# Editing an antibody against a DUF309 protein

The target is a DUF309 domain-containing protein from Nautiliaceae, possibly just one domain of it. The site is mostly helical and mixes acidic side chains with hydrophobic patches.

Target sequence: MNEFEKYKQYIINGQYFEAHEVLEEVWQELRKTDDEIQWAYKGLINAAVAMELKKRKRKEEVYKMVWGNFEKYRKFYELSEEIKKTAEFAEKYKPF

Starting antibody Fv: VH: EVQLVESGGGLVQPGGSLRLSCVASGFRFKYARMNWVRQAPGKGLEWLSYINSDSNKIYYADSVKGRFTISRDNAKNSMYLQMNSLRAEDTAVYYCVRQLKIPVGDGTYNILKSWGQGTLVTVSS VL: DIVMTQSPLSLPVTPGEPASISCRSSQSLIKDGYNYLDWYLQKPGQSPQLLIYLASTRFSGVPDRFSGSGSGTDFTLKISRVEAEDVGVYYCMQNYGLPTFGQGTRLEIK

Predicted structure:
């Protein structure tokens, strides 16, 4: 099961911290390069972090701001159908 | 380190066919958008073709439309250019080029970032 | 197709002196407030490399002696003080539609 399938499964289970971790591991290597997919990973990571912040009962303005970073990288989700569908999935879990 | 290695160039007669390959490494090829660009000897650059990651957006320059076909095999990290009905004016060095999307303000921009070493195609009697 | 026209086609320069290359497009390259014009350098025996994108933005690692300017249909690349390593052929490319390149400007040390 690839990292995007794991991400979605963790989100379904309410394990938003684990969802961010699975992509974070790959993103840490991608950020050392010029690979454009790094921005899609960063956006999806921020979506999971926003979900986790709400789960931890942080202030709404905090997780709204973090979700703003998911929105910032929206043009990068078009890099593939797999990533586009993953972002559409994450949208369903918008924490506000 | 990004690497693009073209192969398949050579000497071919007018009307003939040739298939170029480009093998990629150092990035996630299956998400990359790729291009072919050529340069005739002693001449300038000419963009030829584009293919997106899923092969559902493909564009050609008018000079090669109908004769050249771009394709890719993401499992092999490879892109191809099938060249049919070759003409003398197709004589050139052919470059495999990785397109890169970068953030610019609130939007994005596409650049031709990484270029292979090129492979020479000579169309001559 | 959008036609890109460069001048001069040959540019001999003395090291330390400025150089200026002109590029004109057959139509405006403005989209969403940006000029979709990029500059490439092809050094002898090498593949092209990006210098400037969106008319005036230096790509990462490009020395600040390179600058781009212009808008709409008329664009200029300037080198404030030419160095020996700047030798090569400079291409403008429009990125408004399907890419097309200018004919190139060969910069040589005289």

All structures and binding changes here are computational predictions, not laboratory observations. Residues are numbered sequentially along each chain, without an antibody numbering scheme. Each variant is made from, and compared with, the parent sequence, meaning the best design so far.

## Threonine in place of heavy-chain Ser53

Ser53, in CDR-H2, hydrogen-bonds to the backbone of target Leu79. With threonine here, the model expects binding to fall. No reliable bound structure emerges, though the added methyl branch may crowd the target's backbone. Serine stays.

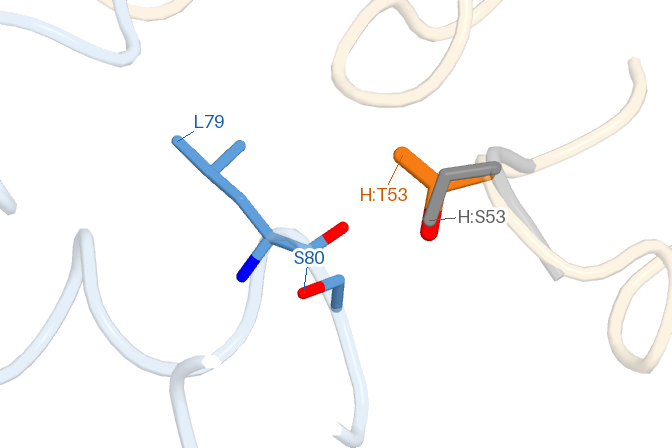
Threonine (orange) in place of heavy-chain Ser53 (gray), overlaid on the parent's pose beside target Leu79 and Ser80 (blue). The close-ups each come from a single predicted structure, whose polar contacts are dashed; some don't hold up in repeat predictions, and the text doesn't count them.

## Tyrosine in place of heavy-chain Phe27

Phe27, in CDR-H1, only grazes target Asp35. Tyrosine is predicted to make the antibody a weaker binder than the parent sequence. Its placement is uncertain, so contacts cannot explain the hydroxyl's cost. Phenylalanine stays.

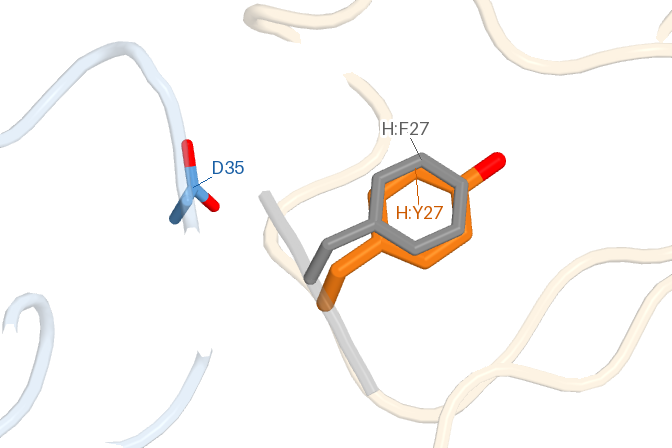
Tyrosine in place of heavy-chain Phe27, with target Asp35.

## Tyrosine in place of heavy-chain Arg28

Arg28, in CDR-H1, forms a salt bridge with target Glu3, a backbone hydrogen bond with Asp35 and a hydrogen bond with Tyr41. Predicted engagement wanes with tyrosine. The model settles on no clear pose, but losing a positive charge beside Glu3 is a plausible cause. The edit is dropped.

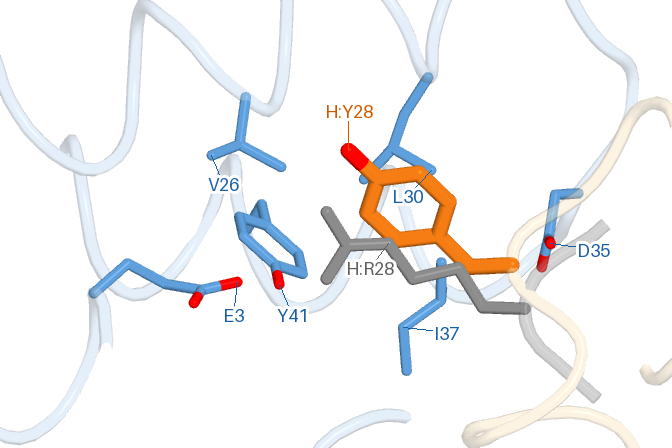
Tyrosine in place of heavy-chain Arg28, with target Glu3, Asp35, Tyr41 and neighbours.

## Glycine in place of heavy-chain Ser53

This edit removes the side chain that bonds to the backbone of target Leu79. In the model, it seems binding-neutral. Glycine makes no lasting target contact, suggesting that the hydrogen bond is dispensable. Without a gain, the parent sequence stands.

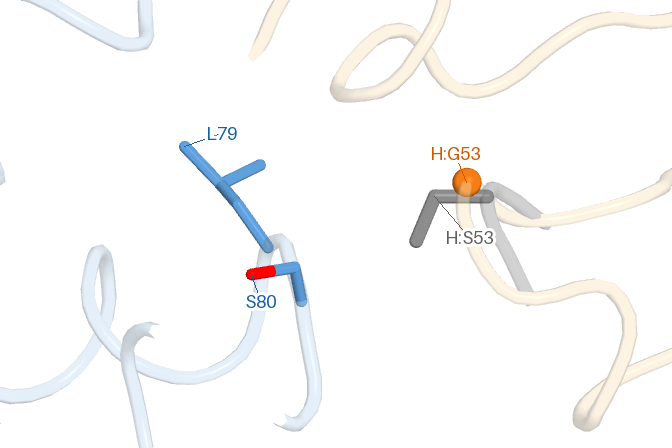
Glycine in place of heavy-chain Ser53, with target Leu79 and Ser80.

## Isoleucine in place of heavy-chain Ser53

Isoleucine puts a branched hydrocarbon where serine bonds to target Leu79. The model expects binding to drop and offers no dependable pose. Like threonine, isoleucine branches close to the backbone, a shape that may fit poorly here. Serine stays.

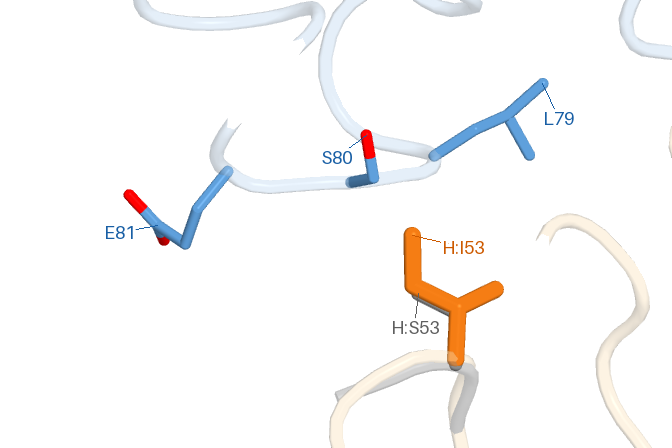
Isoleucine in place of heavy-chain Ser53, overlaid on the parent's pose beside target Leu79, Ser80 and Glu81.

## Tryptophan in place of heavy-chain Phe27

Tryptophan enlarges the ring that brushes target Asp35. It is predicted to leave the antibody less potent at binding and is discarded. The complex is uncertain, but tyrosine also fares worse, so phenylalanine may support the loop's shape in a way larger rings cannot.

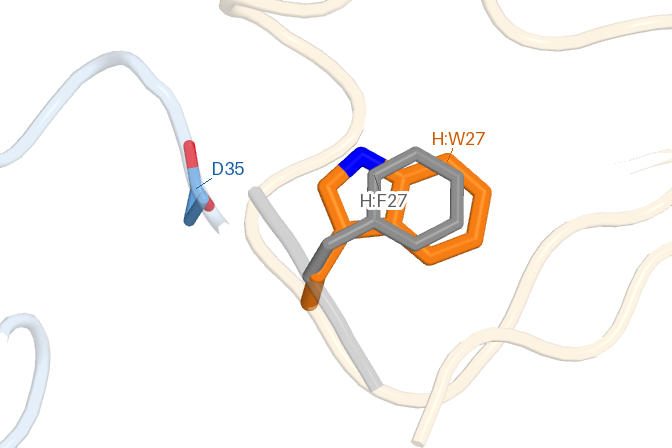
Tryptophan in place of heavy-chain Phe27, with target Asp35.

## Proline in place of heavy-chain Ser53

A rigid ring replaces the serine that bonds to target Leu79. Predicted engagement is about unchanged. Proline only skims Leu79, and heavy-chain Arg98 and Leu100 lose their contacts with target Asp34. Compactness seems to matter more here than hydrogen bonding. The parent sequence is kept.

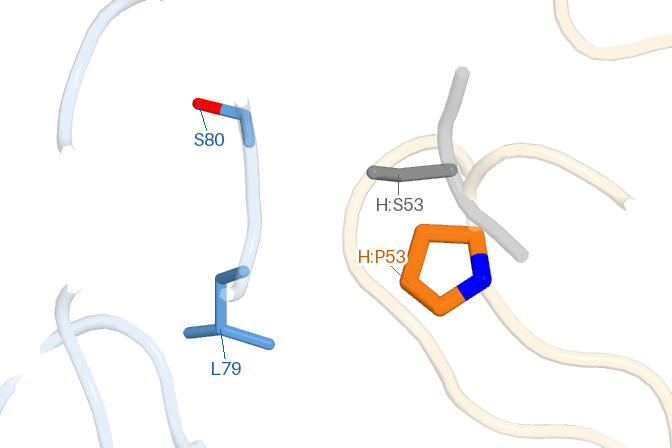
Proline in place of heavy-chain Ser53, with target Leu79 and Ser80.

## Phenylalanine in place of heavy-chain Tyr31

Tyr31, in CDR-H1, rests against target Ile37, Ser80 and Ile83 and hydrogen-bonds to Glu82. Removing its hydroxyl seems to help predicted binding.

Phenylalanine gives up the hydrogen bond, keeps the packing and adds target Phe4. This largely hydrophobic patch probably prefers a nonpolar ring. Elsewhere, heavy-chain Arg28 gains packing against target Asp35, while heavy-chain Leu100 and Pro103 lose touch with target Asp34 and Trp39, respectively. The edit is carried forward.

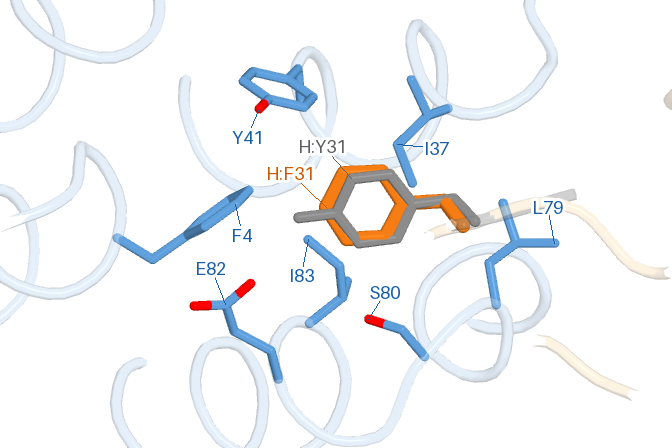
Phenylalanine in place of heavy-chain Tyr31, with target Phe4, Ile37, Glu82, Ile83 and neighbours.

## Lysine in place of heavy-chain Pro103

Pro103, in CDR-H3, lies against target Phe76. For lysine, the model expects binding to rise.

Lysine keeps that contact, and heavy-chain Arg28 gains one with target Ile37. These contacts explain little, though a freer loop or added positive charge near an acidic site could contribute. Lys103 joins Phe31 in the parent sequence.

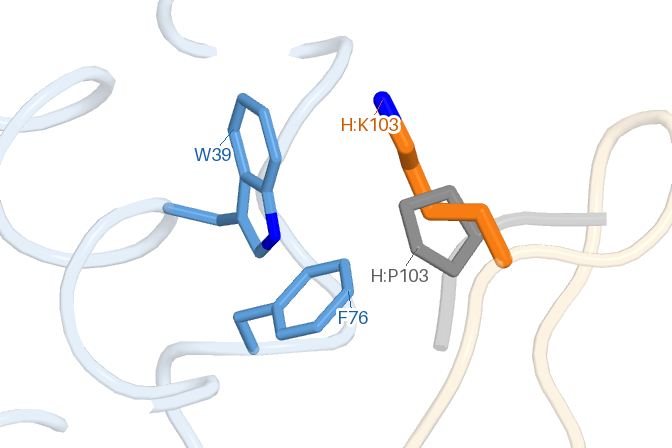
Lysine in place of heavy-chain Pro103, with target Trp39 and Phe76.

## Tyrosine in place of heavy-chain Lys30

In the current parent sequence, Lys30 of CDR-H1 forms a salt bridge with target Glu82. Tyrosine is predicted to make the antibody a far weaker binder. No trustworthy pose results, but a neutral ring cannot replace the charge pair, which may explain the loss. Lysine stays.

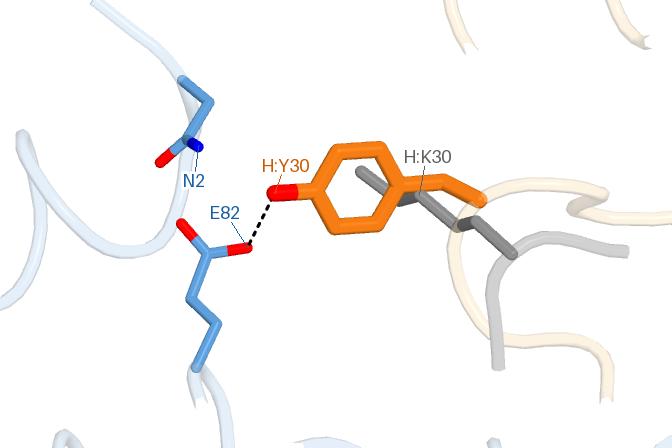
Tyrosine in place of heavy-chain Lys30, with target Asn2 and Glu82.

## Leucine in place of heavy-chain Lys101

Lys101, in CDR-H3, makes a backbone hydrogen bond to target Glu36 and leans on Phe76 and Leu79. With leucine, predicted engagement intensifies.

Leucine preserves these contacts and also reaches target Lys75. A nonpolar side chain probably suits Phe76 and Leu79 better, and it avoids placing a like charge near Lys75. The edit enters the parent sequence.

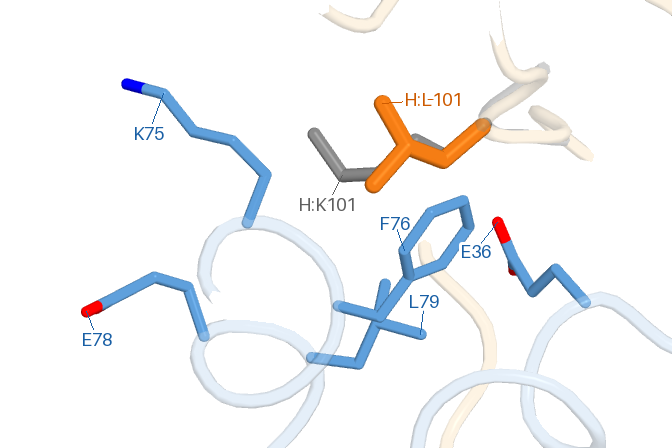
Leucine in place of heavy-chain Lys101, with target Glu36, Lys75, Phe76, Glu78 and Leu79.

## Asparagine in place of heavy-chain Asp54

Asp54, in CDR-H2, touches target Glu81 and hydrogen-bonds to its backbone, although both residues are negative. Asparagine keeps the shape without the charge. The edit seems to hurt predicted binding severely, leaving no reliable pose. The carboxylate's bond to the backbone may be worth more than the repulsion costs. Aspartate stays.

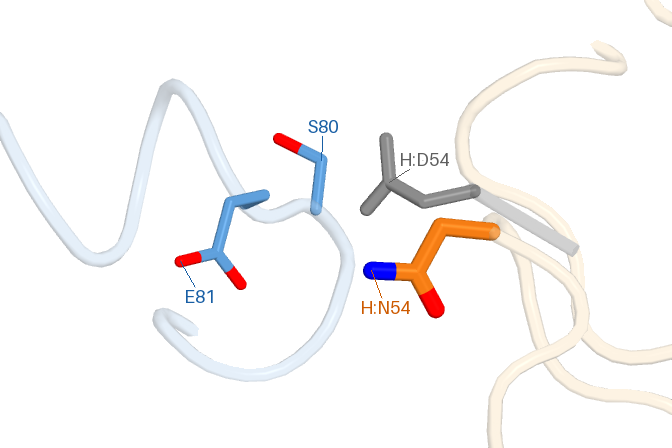
Asparagine in place of heavy-chain Asp54, with target Ser80 and Glu81.

## Methionine in place of heavy-chain Phe31

Phe31 sits among target Phe4, Ile37, Ser80 and Ile83. For methionine, the model expects binding to fall sharply.

Methionine retains the hydrophobic partners but loses Ser80, while heavy-chain Arg28 and Arg33 lose packing against target Ile37 and Leu79, respectively. A flexible chain probably fills this patch less well than a flat ring. Phenylalanine stays.

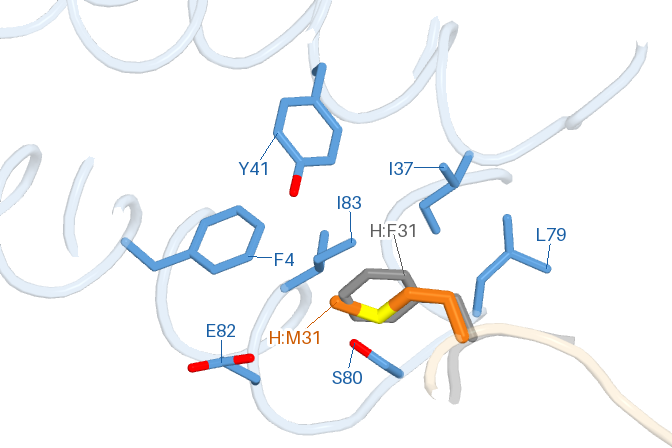
Methionine in place of heavy-chain Phe31, with target Phe4, Ile37, Ser80, Ile83 and neighbours.

## Valine in place of heavy-chain Leu101

Leu101 contacts target Lys75, Phe76 and Leu79 and makes a backbone hydrogen bond to Glu36. Valine is predicted to render the antibody much less potent at binding.

It still touches Glu36, Phe76 and Leu79 but loses Lys75 and the hydrogen bond. Heavy-chain Arg28 and Lys103 also lose packing against target Asp35 and Trp39, respectively, and a new salt bridge from heavy-chain Arg98 to target Glu36 does not compensate. Valine may be too short to span the patch, so leucine stays.

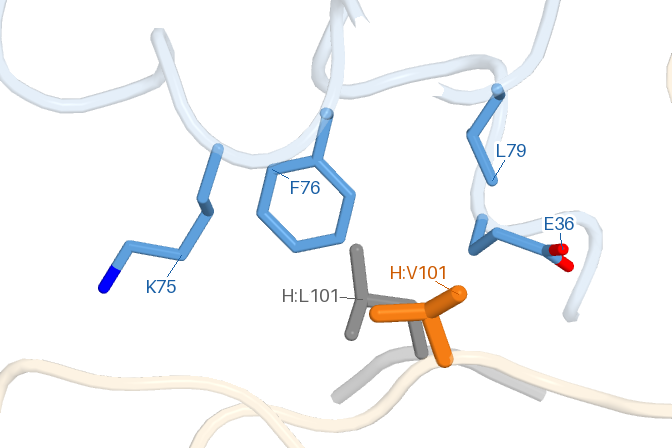
Valine in place of heavy-chain Leu101, with target Glu36, Lys75, Phe76 and Leu79.

## Tyrosine in place of heavy-chain Asp54

A bulky ring replaces the aspartate that bonds to the backbone of target Glu81. Predicted engagement wanes steeply, and the bound arrangement is unresolved. As with asparagine, losing the carboxylate is a plausible cause. The edit is dropped.

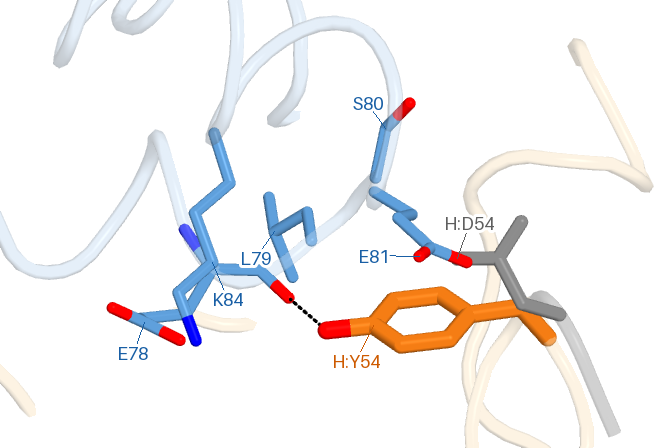
Tyrosine in place of heavy-chain Asp54, with target Leu79, Ser80, Glu81 and neighbours.

## The resulting design

The best design carries heavy-chain Phe31, Leu101 and Lys103. It is predicted to bind far better than the starting antibody, and its interface is modelled with confidence.

Final sequence: VH: EVQLVESGGGLVQPGGSLRLSCVASGFRFKFARMNWVRQAPGKGLEWLSYINSDSNKIYYADSVKGRFTISRDNAKNSMYLQMNSLRAEDTAVYYCVRQLLIKVGDGTYNILKSWGQGTLVTVSS VL: DIVMTQSPLSLPVTPGEPASISCRSSQSLIKDGYNYLDWYLQKPGQSPQLLIYLASTRFSGVPDRFSGSGSGTDFTLKISRVEAEDVGVYYCMQNYGLPTFGQGTRLEIK

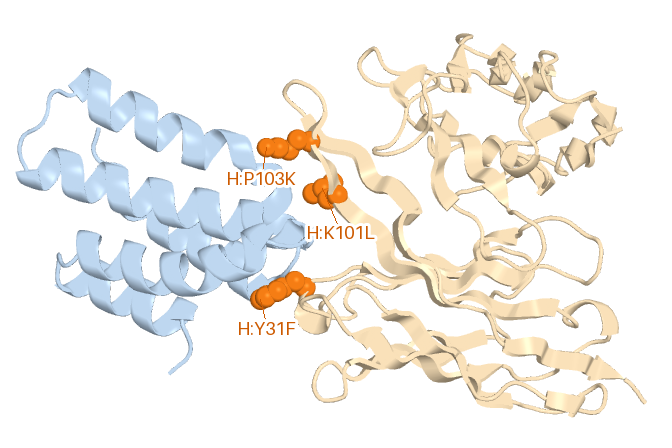
The final complex, with the target pale blue, the antibody pale orange and the changed side chains as orange spheres.

## What this target wants from a binder

The predictions favor well-fitted nonpolar side chains on two patches: heavy-chain Phe31 against target Phe4, Ile37 and Ile83, and heavy-chain Leu101 against target Lys75, Phe76 and Leu79. Nearby, lysine is preferred to proline at heavy-chain position 103, where it ends up against target Trp39, Tyr73 and Phe76.

Around these patches, they favor positive charges facing the target's acids. Heavy-chain Arg28, Arg33 and Arg98 pair with target Glu3, Glu36 and Asp34, respectively, although only Arg28 is tested by an edit. Heavy-chain Lys30 and Phe27 also appear worth keeping, as does Asp54 despite its like-charged neighbour on the target.

On the heavy chain, the predictions argue against threonine or isoleucine at 53, larger rings at 27, tyrosine at 28 or 30, and neutral replacements at 54. They also disfavor methionine at 31 and valine at 101, which suggests that a hydrophobic side chain helps only when its shape fits.